User: The target is a phospholipase D family protein from Burkholderia glumae.
Target sequence: MLSVIDSARSELDVAAYELTNRHIVTHLMARARAGVQVRVVLDRSQLDGRGSKLPELAAAGIPVRIDLAVPLMHDKFIVADRDTTQTGSMNYTQAGALHNAENVLVIWHHAAVAAAAFSAWTKLWDESQPYPGRQ
Starting antibody, VH then VL: VH: EVQLVESGGGLVQPGGSLRLSCAASGYTFTDYWIHWVRQAPGKGLEWIGGINPDDGNSIFSPKFKGRFTISADTSKNTAYLQMNSLRAEDTAVYYCARLTLAKGFTYWGQGTLVTVSS VL: DIQMTQSPSSLSASVGDRVTITCRASSSIDPYFLHWYQQKPGKAPKLLIYSGDELQSGVPSRFSGSRSGTDFTLTISSLQPEDFATYYCQQLYYPYTFGQGTKVEIK

Predicted structure:
Amino acid sequence: MLSVIDSARSELDVAAYELTNRHIVTHLMARARAGVQVRVVLDRSQLDGRGSKLPELAAAGIPVRIDLAVPLMHDKFIVADRDTTQTGSMNYTQAGALHNAENVLVIWHHAAVAAAAFSAWTKLWDESQPYPGRQ
Amino acid sequence: EVQLVESGGGLVQPGGSLRLSCAASGYTFTDYWIHWVRQAPGKGLEWIGGINPDDGNSIFSPKFKGRFTISADTSKNTAYLQMNSLRAEDTAVYYCARLTLAKGFTYWGQGTLVTVSS
Amino acid sequence: DIQMTQSPSSLSASVGDRVTITCRASSSIDPYFLHWYQQKPGKAPKLLIYSGDELQSGVPSRFSGSRSGTDFTLTISSLQPEDFATYYCQQLYYPYTFGQGTKVEIK
Repeated sequence: MLSVIDSARSELDVAAYELTNRHIVTHLMARARAGVQVRVVLDRSQLDGRGSKLPELAAAGIPVRIDLAVPLMHDKFIVADRDTTQTGSMNYTQAGALHNAENVLVIWHHAAVAAAAFSAWTKLWDESQPYPGRQ
Repeated sequence: EVQLVESGGGLVQPGGSLRLSCAASGYTFTDYWIHWVRQAPGKGLEWIGGINPDDGNSIFSPKFKGRFTISADTSKNTAYLQMNSLRAEDTAVYYCARLTLAKGFTYWGQGTLVTVSS
Repeated sequence: DIQMTQSPSSLSASVGDRVTITCRASSSIDPYFLHWYQQKPGKAPKLLIYSGDELQSGVPSRFSGSRSGTDFTLTISSLQPEDFATYYCQQLYYPYTFGQGTKVEIK
């Protein structure tokens, strides 16, 4: 997961059901500081506490939107530079019963897959409410 | 029962420093942001900043960035507001409050008075 | 930064009156991030209404919230003696801001 984030040179389009991992958030912020366009769509559960990282992303000036159009947005994927896609079926939390994150798939430099993933990401983005932050 | 208790207020000279404490109980401390809000005598509420105890990261109102810092000690379930280079206009009651974006500041401490005066 | 401007700054009303307090945002905000607080003299603020129109637990049904454009409204349908307080709106887009407050006096 971090290798896809760190590889991005122009943009990162992130959809996350749960984004509470401090390492992932730290690397997203680092790419944004390096001039990469980072955009994040989160599920509404990130408004309920549980150590939400949303305020940190917003304060760093990262565009965040919250999907309030659905009861639950379960998607967990990243599109980097519109050519690389990472997707997974599992939460990346320490509370999980699994000891590894085997359900992570990365498709490097595949424009057709990335275009399909970006289209899916755009649908989520367009239905989601902006959470504007530092500008 | 969720409780927040501020302490550490008092009289301090201009240019001085003071550390306020916010002791939290009745919930999992790392699950929620703790924020500081102040109120000068006869005036409105002013947001200072907050901390995510899960990662120790803080955010600040641009007005207060640089003079104030916020920290947390998860072994004591306590957040701190360190105030430096205090001025008379910093005289206020200081509240800590627990935040979720979904519901706002749902729990508040009772406040602690800071008086900056010669 | 989003400024929240409350009107009126103060008001005086009789028990049983309908009271309306308005909070105007300087730019568009989603009501989900707009909250109202009540503060009685010498006490900490208390959450009254969250997400524009949701009553916090234990808040009487005479309180309600609504929105028209960038104007958010707190209404007390029938003012009671215990409603003497100052009322604040707050928005939770970064950086967080409060309205300047509306003092309600019962007379």
Residues are numbered straight along each chain. All structures and binding effects here are computed from models, and none has been tested in the laboratory. Explain what VL Leu92→Ile together with VL Tyr96→Arg does to the predicted binding of the antibody.

Advisor: The pair is predicted to impair binding severely, so the starting design remains the current lead. Both residues sit in CDR-L3. Leu92 makes a backbone hydrogen bond to target Tyr131, while Tyr96 only grazes target Pro55 and Tyr131. In the mutant, the model no longer settles on a reliable placement of the antibody, so neither contact can be counted on. Arginine puts a positive charge where an aromatic ring sat beside a proline and a tyrosine, which may be part of the problem, but the two changes can't be separated here.

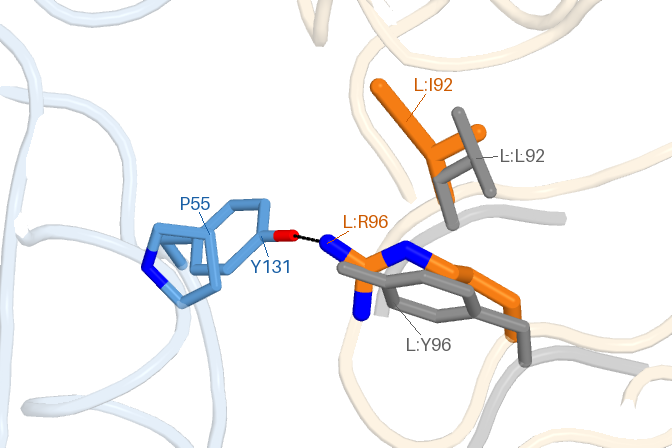
VL Tyr96→Arg and Leu92→Ile near target Pro55 and Tyr131, with the old side chains gray, the new ones orange and the target blue. The close-ups each come from a single predicted structure, whose polar contacts are dashed; a bond that most other predictions lack is treated as absent in the text.

User: Is the effect of VH Asp55→Glu on predicted affinity positive, negative, or null?

Advisor: Negative, and by a large margin in the predictions; the lead is unchanged. Asp55, in CDR-H2, packs on target Arg22 and Lys53 and forms a salt bridge with Lys53, despite having the like-charged Glu56 of the target close by. Glutamate keeps the negative charge, yet the modelled complex loses its dependable arrangement. Since the charge is the same, the likely culprit is the longer side chain, which may not fit between the two basic residues and Glu56.

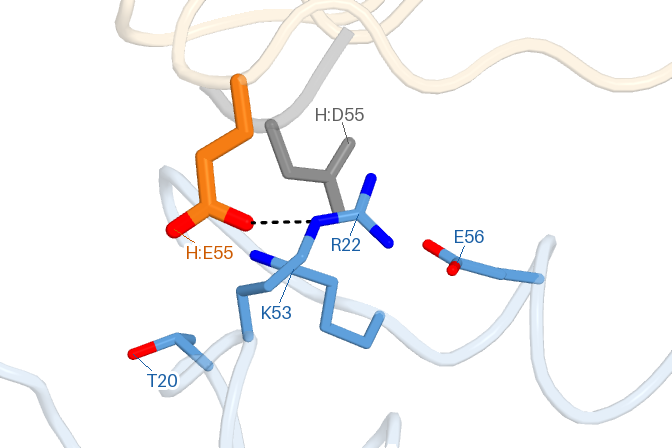
VH Asp55→Glu beside target Thr20, Arg22, Lys53 and Glu56.

User: What would you expect if VH Asn52→Asp and VL Tyr94→Ile were applied to the current lead and then tested against the target?

Advisor: Expect roughly unchanged binding, going by the prediction, so the lead stays as it is. In CDR-H2, Asn52 uses its side chain to hydrogen-bond to the backbone of target Ser52 and to Glu56. Aspartate gives up both bonds for a salt bridge with Lys53, but brings a second negative charge near Glu56. In CDR-L3, Tyr94 packs on target Ala59, Gly133 and Arg134, while isoleucine packs on Pro55 and Ala59 instead. The likely reading is that gains and losses cancel, though the pair hides what each change does alone.

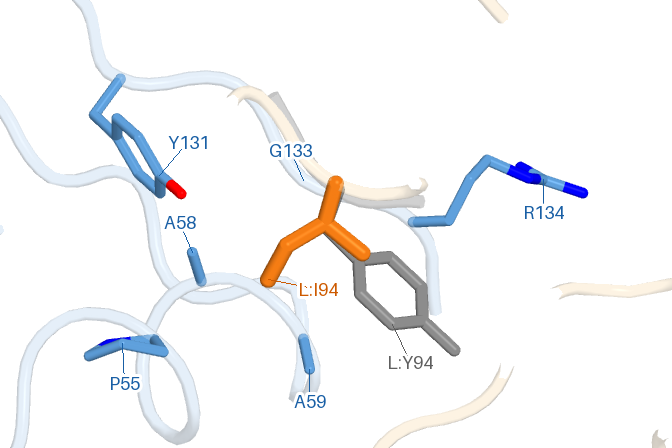
VL Tyr94→Ile near target Pro55, Ala58, Ala59, Tyr131, Gly133 and Arg134.

User: Would VL Tyr96→Met strengthen how the antibody is predicted to grip the target?

Advisor: No, it is predicted to weaken the grip greatly, and the lead is kept. This change is made alone, so the loss belongs to position 96. That is striking, because Tyr96 has only slight contact with target Pro55 and Tyr131. With methionine, the model finds no trustworthy position for the antibody. Direct contacts don't explain so large an effect; the tyrosine may matter more for supporting its surroundings than for touching the target.

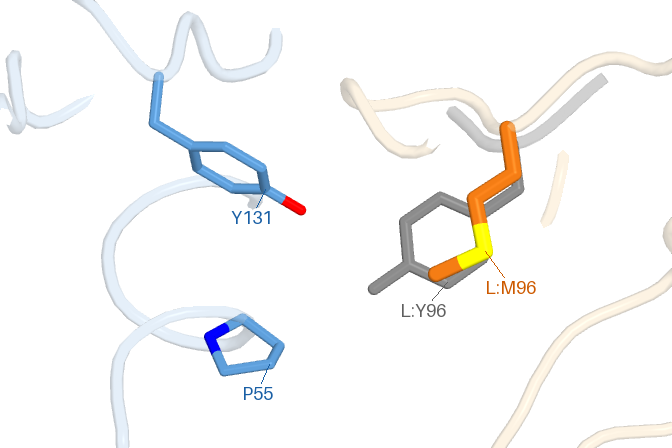
VL Tyr96→Met near target Pro55 and Tyr131.

User: Would the antibody be predicted to bind better or worse after VH Asp31→Gln and VH Asp55→Gly?

Advisor: Much worse, according to the predictions, so neither change is carried forward. Asp31, in CDR-H1, packs on target Arg50 and shares a backbone-to-backbone hydrogen bond with Gly51. Asp55 contacts Arg22 and Lys53, as before. The mutant has no dependable modelled interface. Both changes remove a negative charge facing basic target residues, a plausible reason for the loss, though the pair doesn't show how much each contributes.

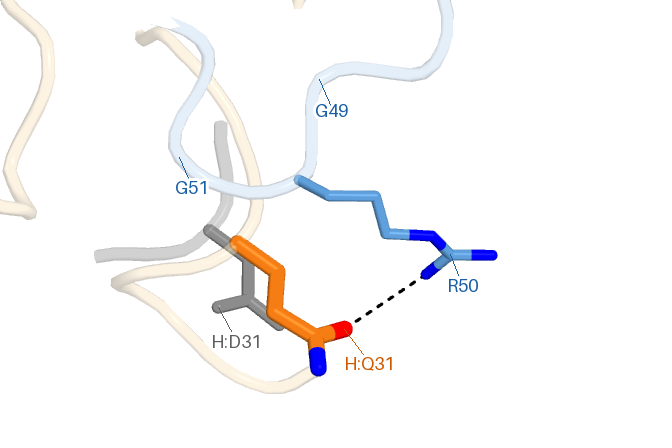
VH Asp31→Gln near target Gly49, Arg50 and Gly51.

User: Do VH Tyr32→Val and VL Tyr94→Trp disrupt the antibody's predicted association with the target?

Advisor: No, association is predicted to be essentially unaffected, and the lead stays put. Tyr32 in CDR-H1 makes only marginal contact with target Asp48 and Gly49, and valine makes no lasting contact at all. In CDR-L3, tryptophan at 94 packs on the same Ala59, Gly133 and Arg134 as the tyrosine did. One broad aromatic ring replacing another probably preserves that patch, while the VH change gives up little.

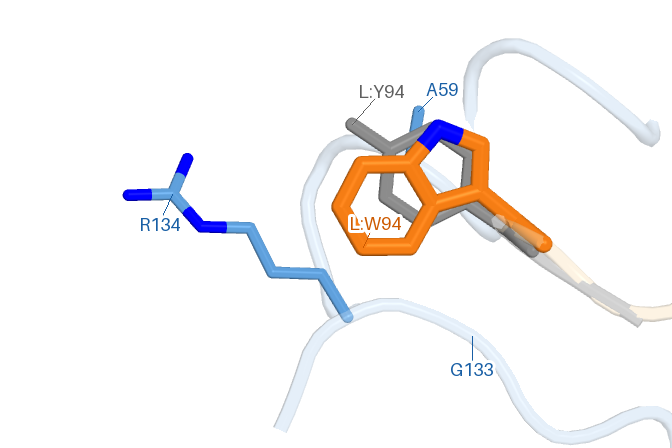
VL Tyr94→Trp near target Ala59, Gly133 and Arg134.

User: Explain what VH Leu99→Gly does to the predicted binding of the antibody.

Advisor: It is predicted to enhance binding, and the mutant becomes the current lead, carrying Gly99. Residue 99 lies in CDR-H3 but has no lasting contact with the target, either as leucine or as glycine. The differences appear elsewhere: VH Lys103 now packs on target Asp48 and forms a salt bridge with it, and VL Tyr94 also reaches Gln135. Glycine has no side chain and is more flexible, so it may let the loop adjust and bring Lys103 to its acidic partner.

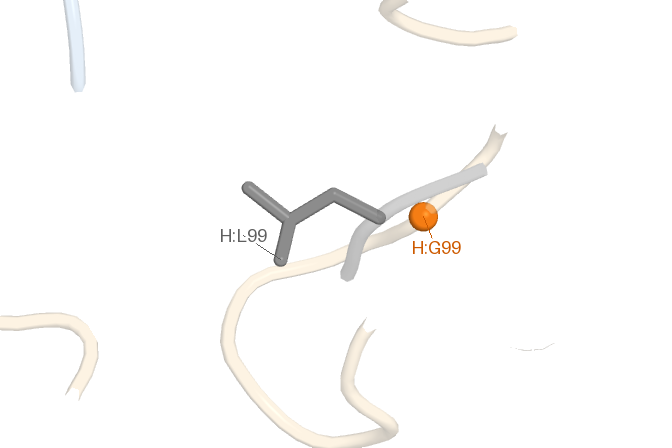
VH Leu99→Gly, with no target residue close enough to be drawn.

User: Is the effect of VH Asp31→Lys, VH Asp55→Asn and VH Ser58→Leu on predicted affinity positive, negative, or null?

Advisor: Negative, and strongly so in the predictions; the Gly99 design remains the lead. In that lead, Asp31 forms a salt bridge with target Arg50, and Asp55 does the same with Lys53. Ser58, in CDR-H2, has no steady target contact. The triple mutant yields no reliable modelled complex. Lysine would face Arg50 with a like charge, and asparagine lacks the charge that attracts Lys53, so lost charge matching is a reasonable inference. The part played by Leu58 remains unknown.

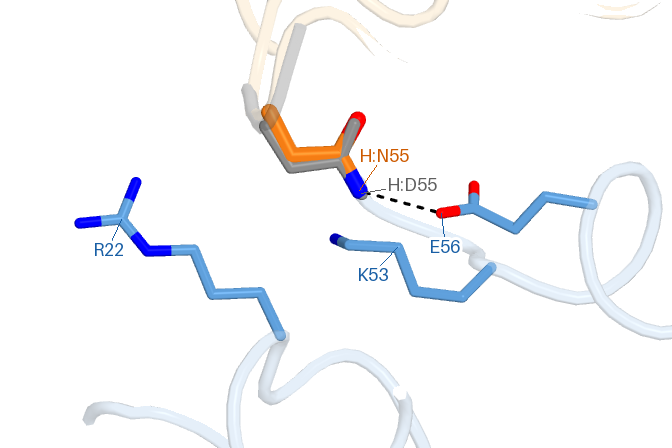
VH Asp55→Asn near target Arg22, Lys53 and Glu56.

User: What would you expect from VH Asn57→Val, VH Ala102→Ser and VL Tyr94→Leu if the mutant were tested against the target?

Advisor: Expect stronger binding, probably, as the prediction improves; all three changes join the lead. In CDR-H2, Val57 loses a hydrogen bond to target Glu56 but still packs on it. In CDR-H3, Ser102 keeps the backbone pairing with Leu47 and adds a side-chain hydrogen bond to that residue's backbone. In CDR-L3, Leu94 leaves Gly133, Arg134 and Gln135 for Ala58, Ala59 and Tyr131, a more hydrophobic setting that probably suits it. The salt bridge from VH Asp55 to Lys53 is no longer seen, and the three changes can't be ranked against one another.

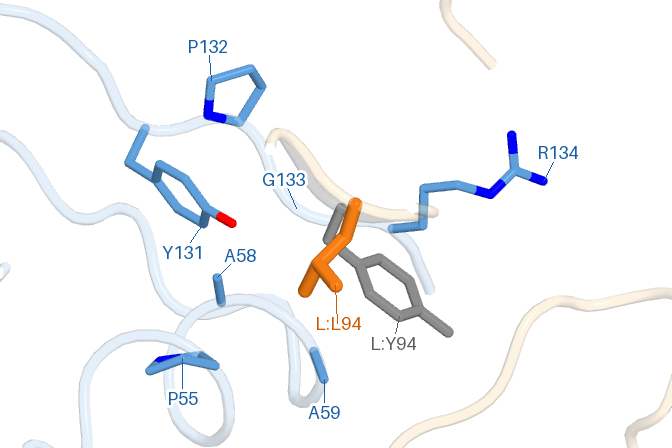
VL Tyr94→Leu near target Pro55, Ala58, Ala59, Tyr131, Pro132, Gly133 and Arg134.

User: Would VL Tyr32→Phe, VL Tyr93→Phe and VL Pro95→Leu together strengthen the predicted grip on the target?

Advisor: No, they are predicted to weaken it drastically, and the lead is unchanged. Tyr32, in CDR-L1, hydrogen-bonds to target Arg44 and packs on Leu47 and Leu68. Tyr93, in CDR-L3, packs on Tyr131 and Pro132, while nearby Pro95 has no steady target contact. The mutant no longer gives a believable modelled interface. Both phenylalanines keep the ring and lose only the hydroxyl, and proline restricts a loop in a way leucine does not, but the contacts don't reveal which change does the damage.

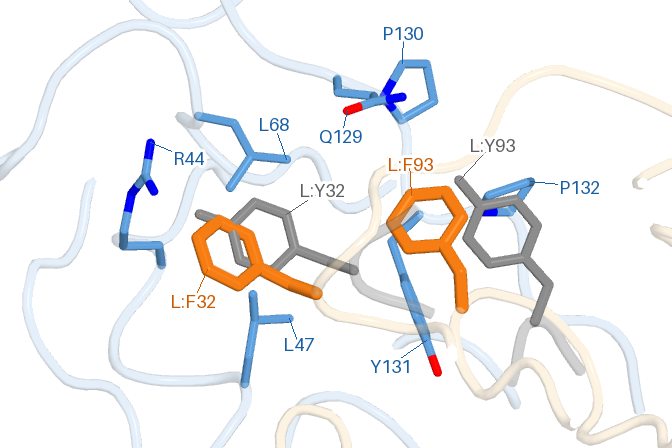
VL Tyr93→Phe and Tyr32→Phe near target Arg44, Leu47, Leu68, Gln129, Pro130, Tyr131 and Pro132.

User: Would the antibody be predicted to bind better or worse after VL Asp30→Leu and VL Tyr32→Leu?

Advisor: Better, by prediction, and both CDR-L1 changes enter the lead. Asp30 has only fleeting contact with target Leu68 and Gln129; Leu30 packs on Gln129. Leu32 gives up the hydrogen bond to Arg44 but still packs on Leu47 and Leu68, where a greasy side chain plausibly fits well. CDR-H3 shifts too: VH Ser102 trades its hydrogen bonds with Leu47 for bonds to Asp48, and Lys103 exchanges its salt bridge with Asp48 for a backbone hydrogen bond to the same residue. Credit belongs to the pair, not to either leucine alone.

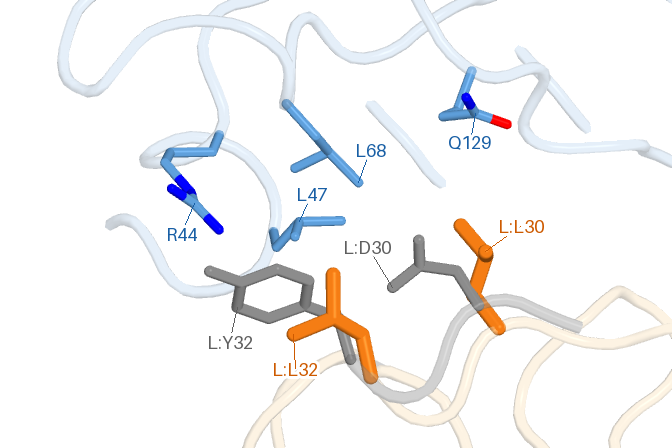
VL Tyr32→Leu and Asp30→Leu near target Arg44, Leu47, Leu68 and Gln129.

User: Do VH Leu101→Tyr and VL Leu94→Tyr disrupt the antibody's predicted association with the target?

Advisor: Yes, association is predicted to be weaker, so both leucines stay in the lead. In CDR-H3, Leu101 pairs with target Leu47 through the backbone and packs on Leu47, Leu54 and Tyr131. Tyr101 keeps all that and adds contact with Pro55 and hydrogen bonds to Asp48 and Tyr131. However, Lys103 loses its contacts with Asp48, and Tyr94 no longer packs on Ala58, Tyr131 or Gly133. The bulkier Tyr101 may push its neighbors aside, offsetting its own gains.

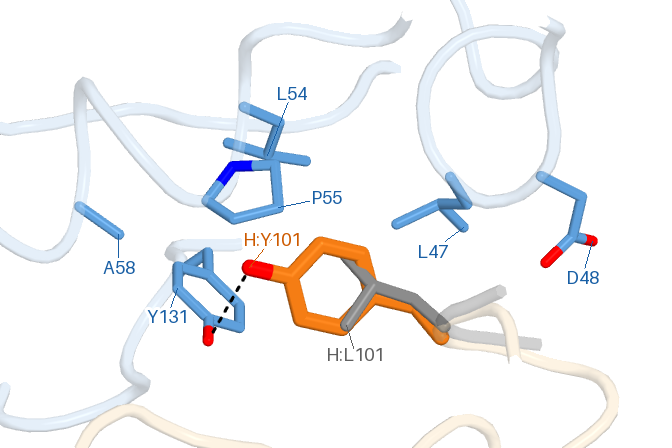
VH Leu101→Tyr near target Leu47, Asp48, Leu54, Pro55, Ala58 and Tyr131.

User: Explain what VH Asp55→Tyr, VL Tyr93→Leu and VL Tyr96→Trp do to the predicted binding of the antibody.

Advisor: Together they are predicted to impair binding badly, and the lead is retained. Tyr55 still packs on target Arg22 and Lys53 and gains packing and a hydrogen bond with Glu56. Leu93 still packs on Tyr131 and Pro132, and Trp96 gains a hydrogen bond to Tyr131, although VL Leu94 loses its packing there. The contact list alone would not suggest such a large drop. One possible reason is that Tyr55 lacks the negative charge that suits Arg22 and Lys53, but the three changes are not separated.

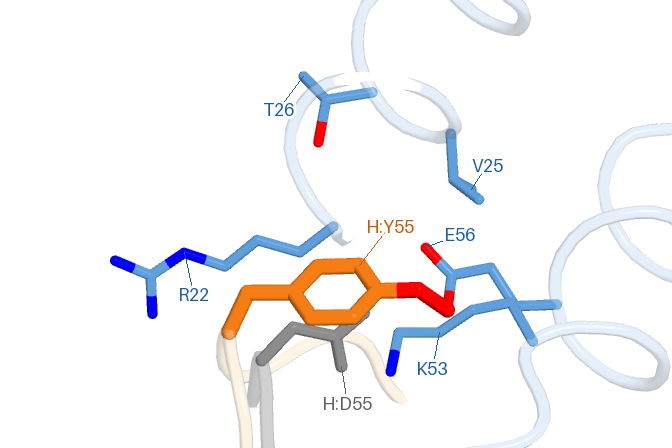
VH Asp55→Tyr near target Arg22, Val25, Thr26, Lys53 and Glu56.

User: Is the effect of VH Leu101→Val and VL Leu92→Ile on predicted affinity positive, negative, or null?

Advisor: Negative; the predicted binding is weaker and the lead stands. Val101 keeps the backbone pairing with target Leu47 and packs on Leu47 and Tyr131, but no longer reaches Leu54. Ile92 keeps its backbone hydrogen bond to Tyr131. Meanwhile, VL Leu94 swaps packing on Tyr131 for packing on Pro55. The shorter valine probably fills the hydrophobic site less completely, though a contribution from Ile92 can't be excluded.

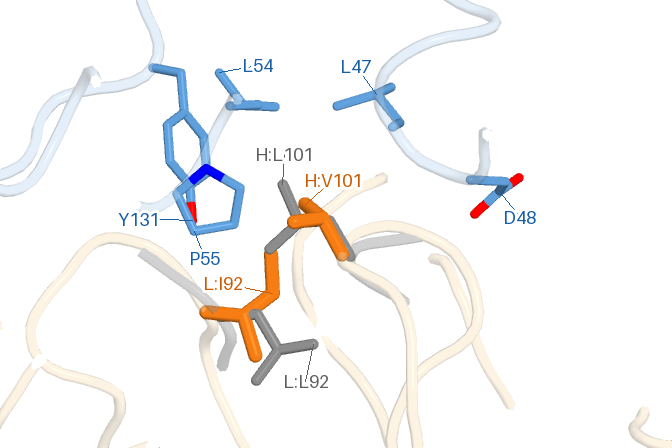
VH Leu101→Val and VL Leu92→Ile near target Leu47, Asp48, Leu54, Pro55 and Tyr131.

User: Which design is the overall best, and what does this target want from a binder?

Advisor: The best is the lead with VH Gly99, Val57 and Ser102, and VL Leu94, Leu30 and Leu32, predicted to bind far better than the start.
Final design, VH then VL: VH: EVQLVESGGGLVQPGGSLRLSCAASGYTFTDYWIHWVRQAPGKGLEWIGGINPDDGVSIFSPKFKGRFTISADTSKNTAYLQMNSLRAEDTAVYYCARGTLSKGFTYWGQGTLVTVSS VL: DIQMTQSPSSLSASVGDRVTITCRASSSILPLFLHWYQQKPGKAPKLLIYSGDELQSGVPSRFSGSRSGTDFTLTISSLQPEDFATYYCQQLYLPYTFGQGTKVEIK

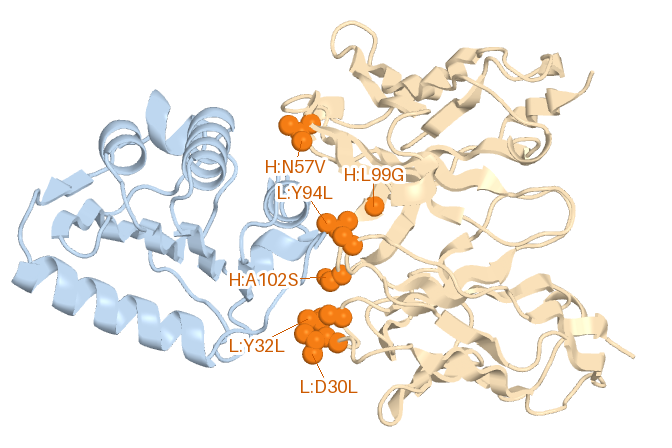
The whole final complex, with the target pale blue, the antibody pale orange and the side chains that differ from the start shown as orange spheres.

The predictions favor acidic VH residues facing the target's basic patch: Asp31 by Arg50, and Asp54 and Asp55 by Lys53, with Arg22 also near Asp55. Every replacement tried at 55 accompanies a large predicted loss, and glutamate shows alone that charge without the right length is not enough. Asp31 was replaced only alongside Asp55, so its own weight is less certain.

At the center, VH 101 favors a leucine-sized hydrophobic side chain against target Leu47, Leu54 and Tyr131; larger and smaller versions both look worse, though each came with a VL change. Beside it, Ser102 and Lys103 suit polar contact with Asp48, and glycine at 99 is favored without touching the target.

On VL, hydrophobic side chains at 30 and 32 suit Gln129, Leu47 and Leu68. Position 94 tolerates several hydrophobic or aromatic side chains, with leucine present in the best design. Tyr96 is best left alone: methionine by itself is predicted to be very harmful. Keeping Tyr93 and Pro95 is the cautious choice, since their changes were tried only in damaging combinations. Above all, the predictions warn against removing or lengthening the acid at VH 55, and against judging a residue's importance by its direct contacts alone.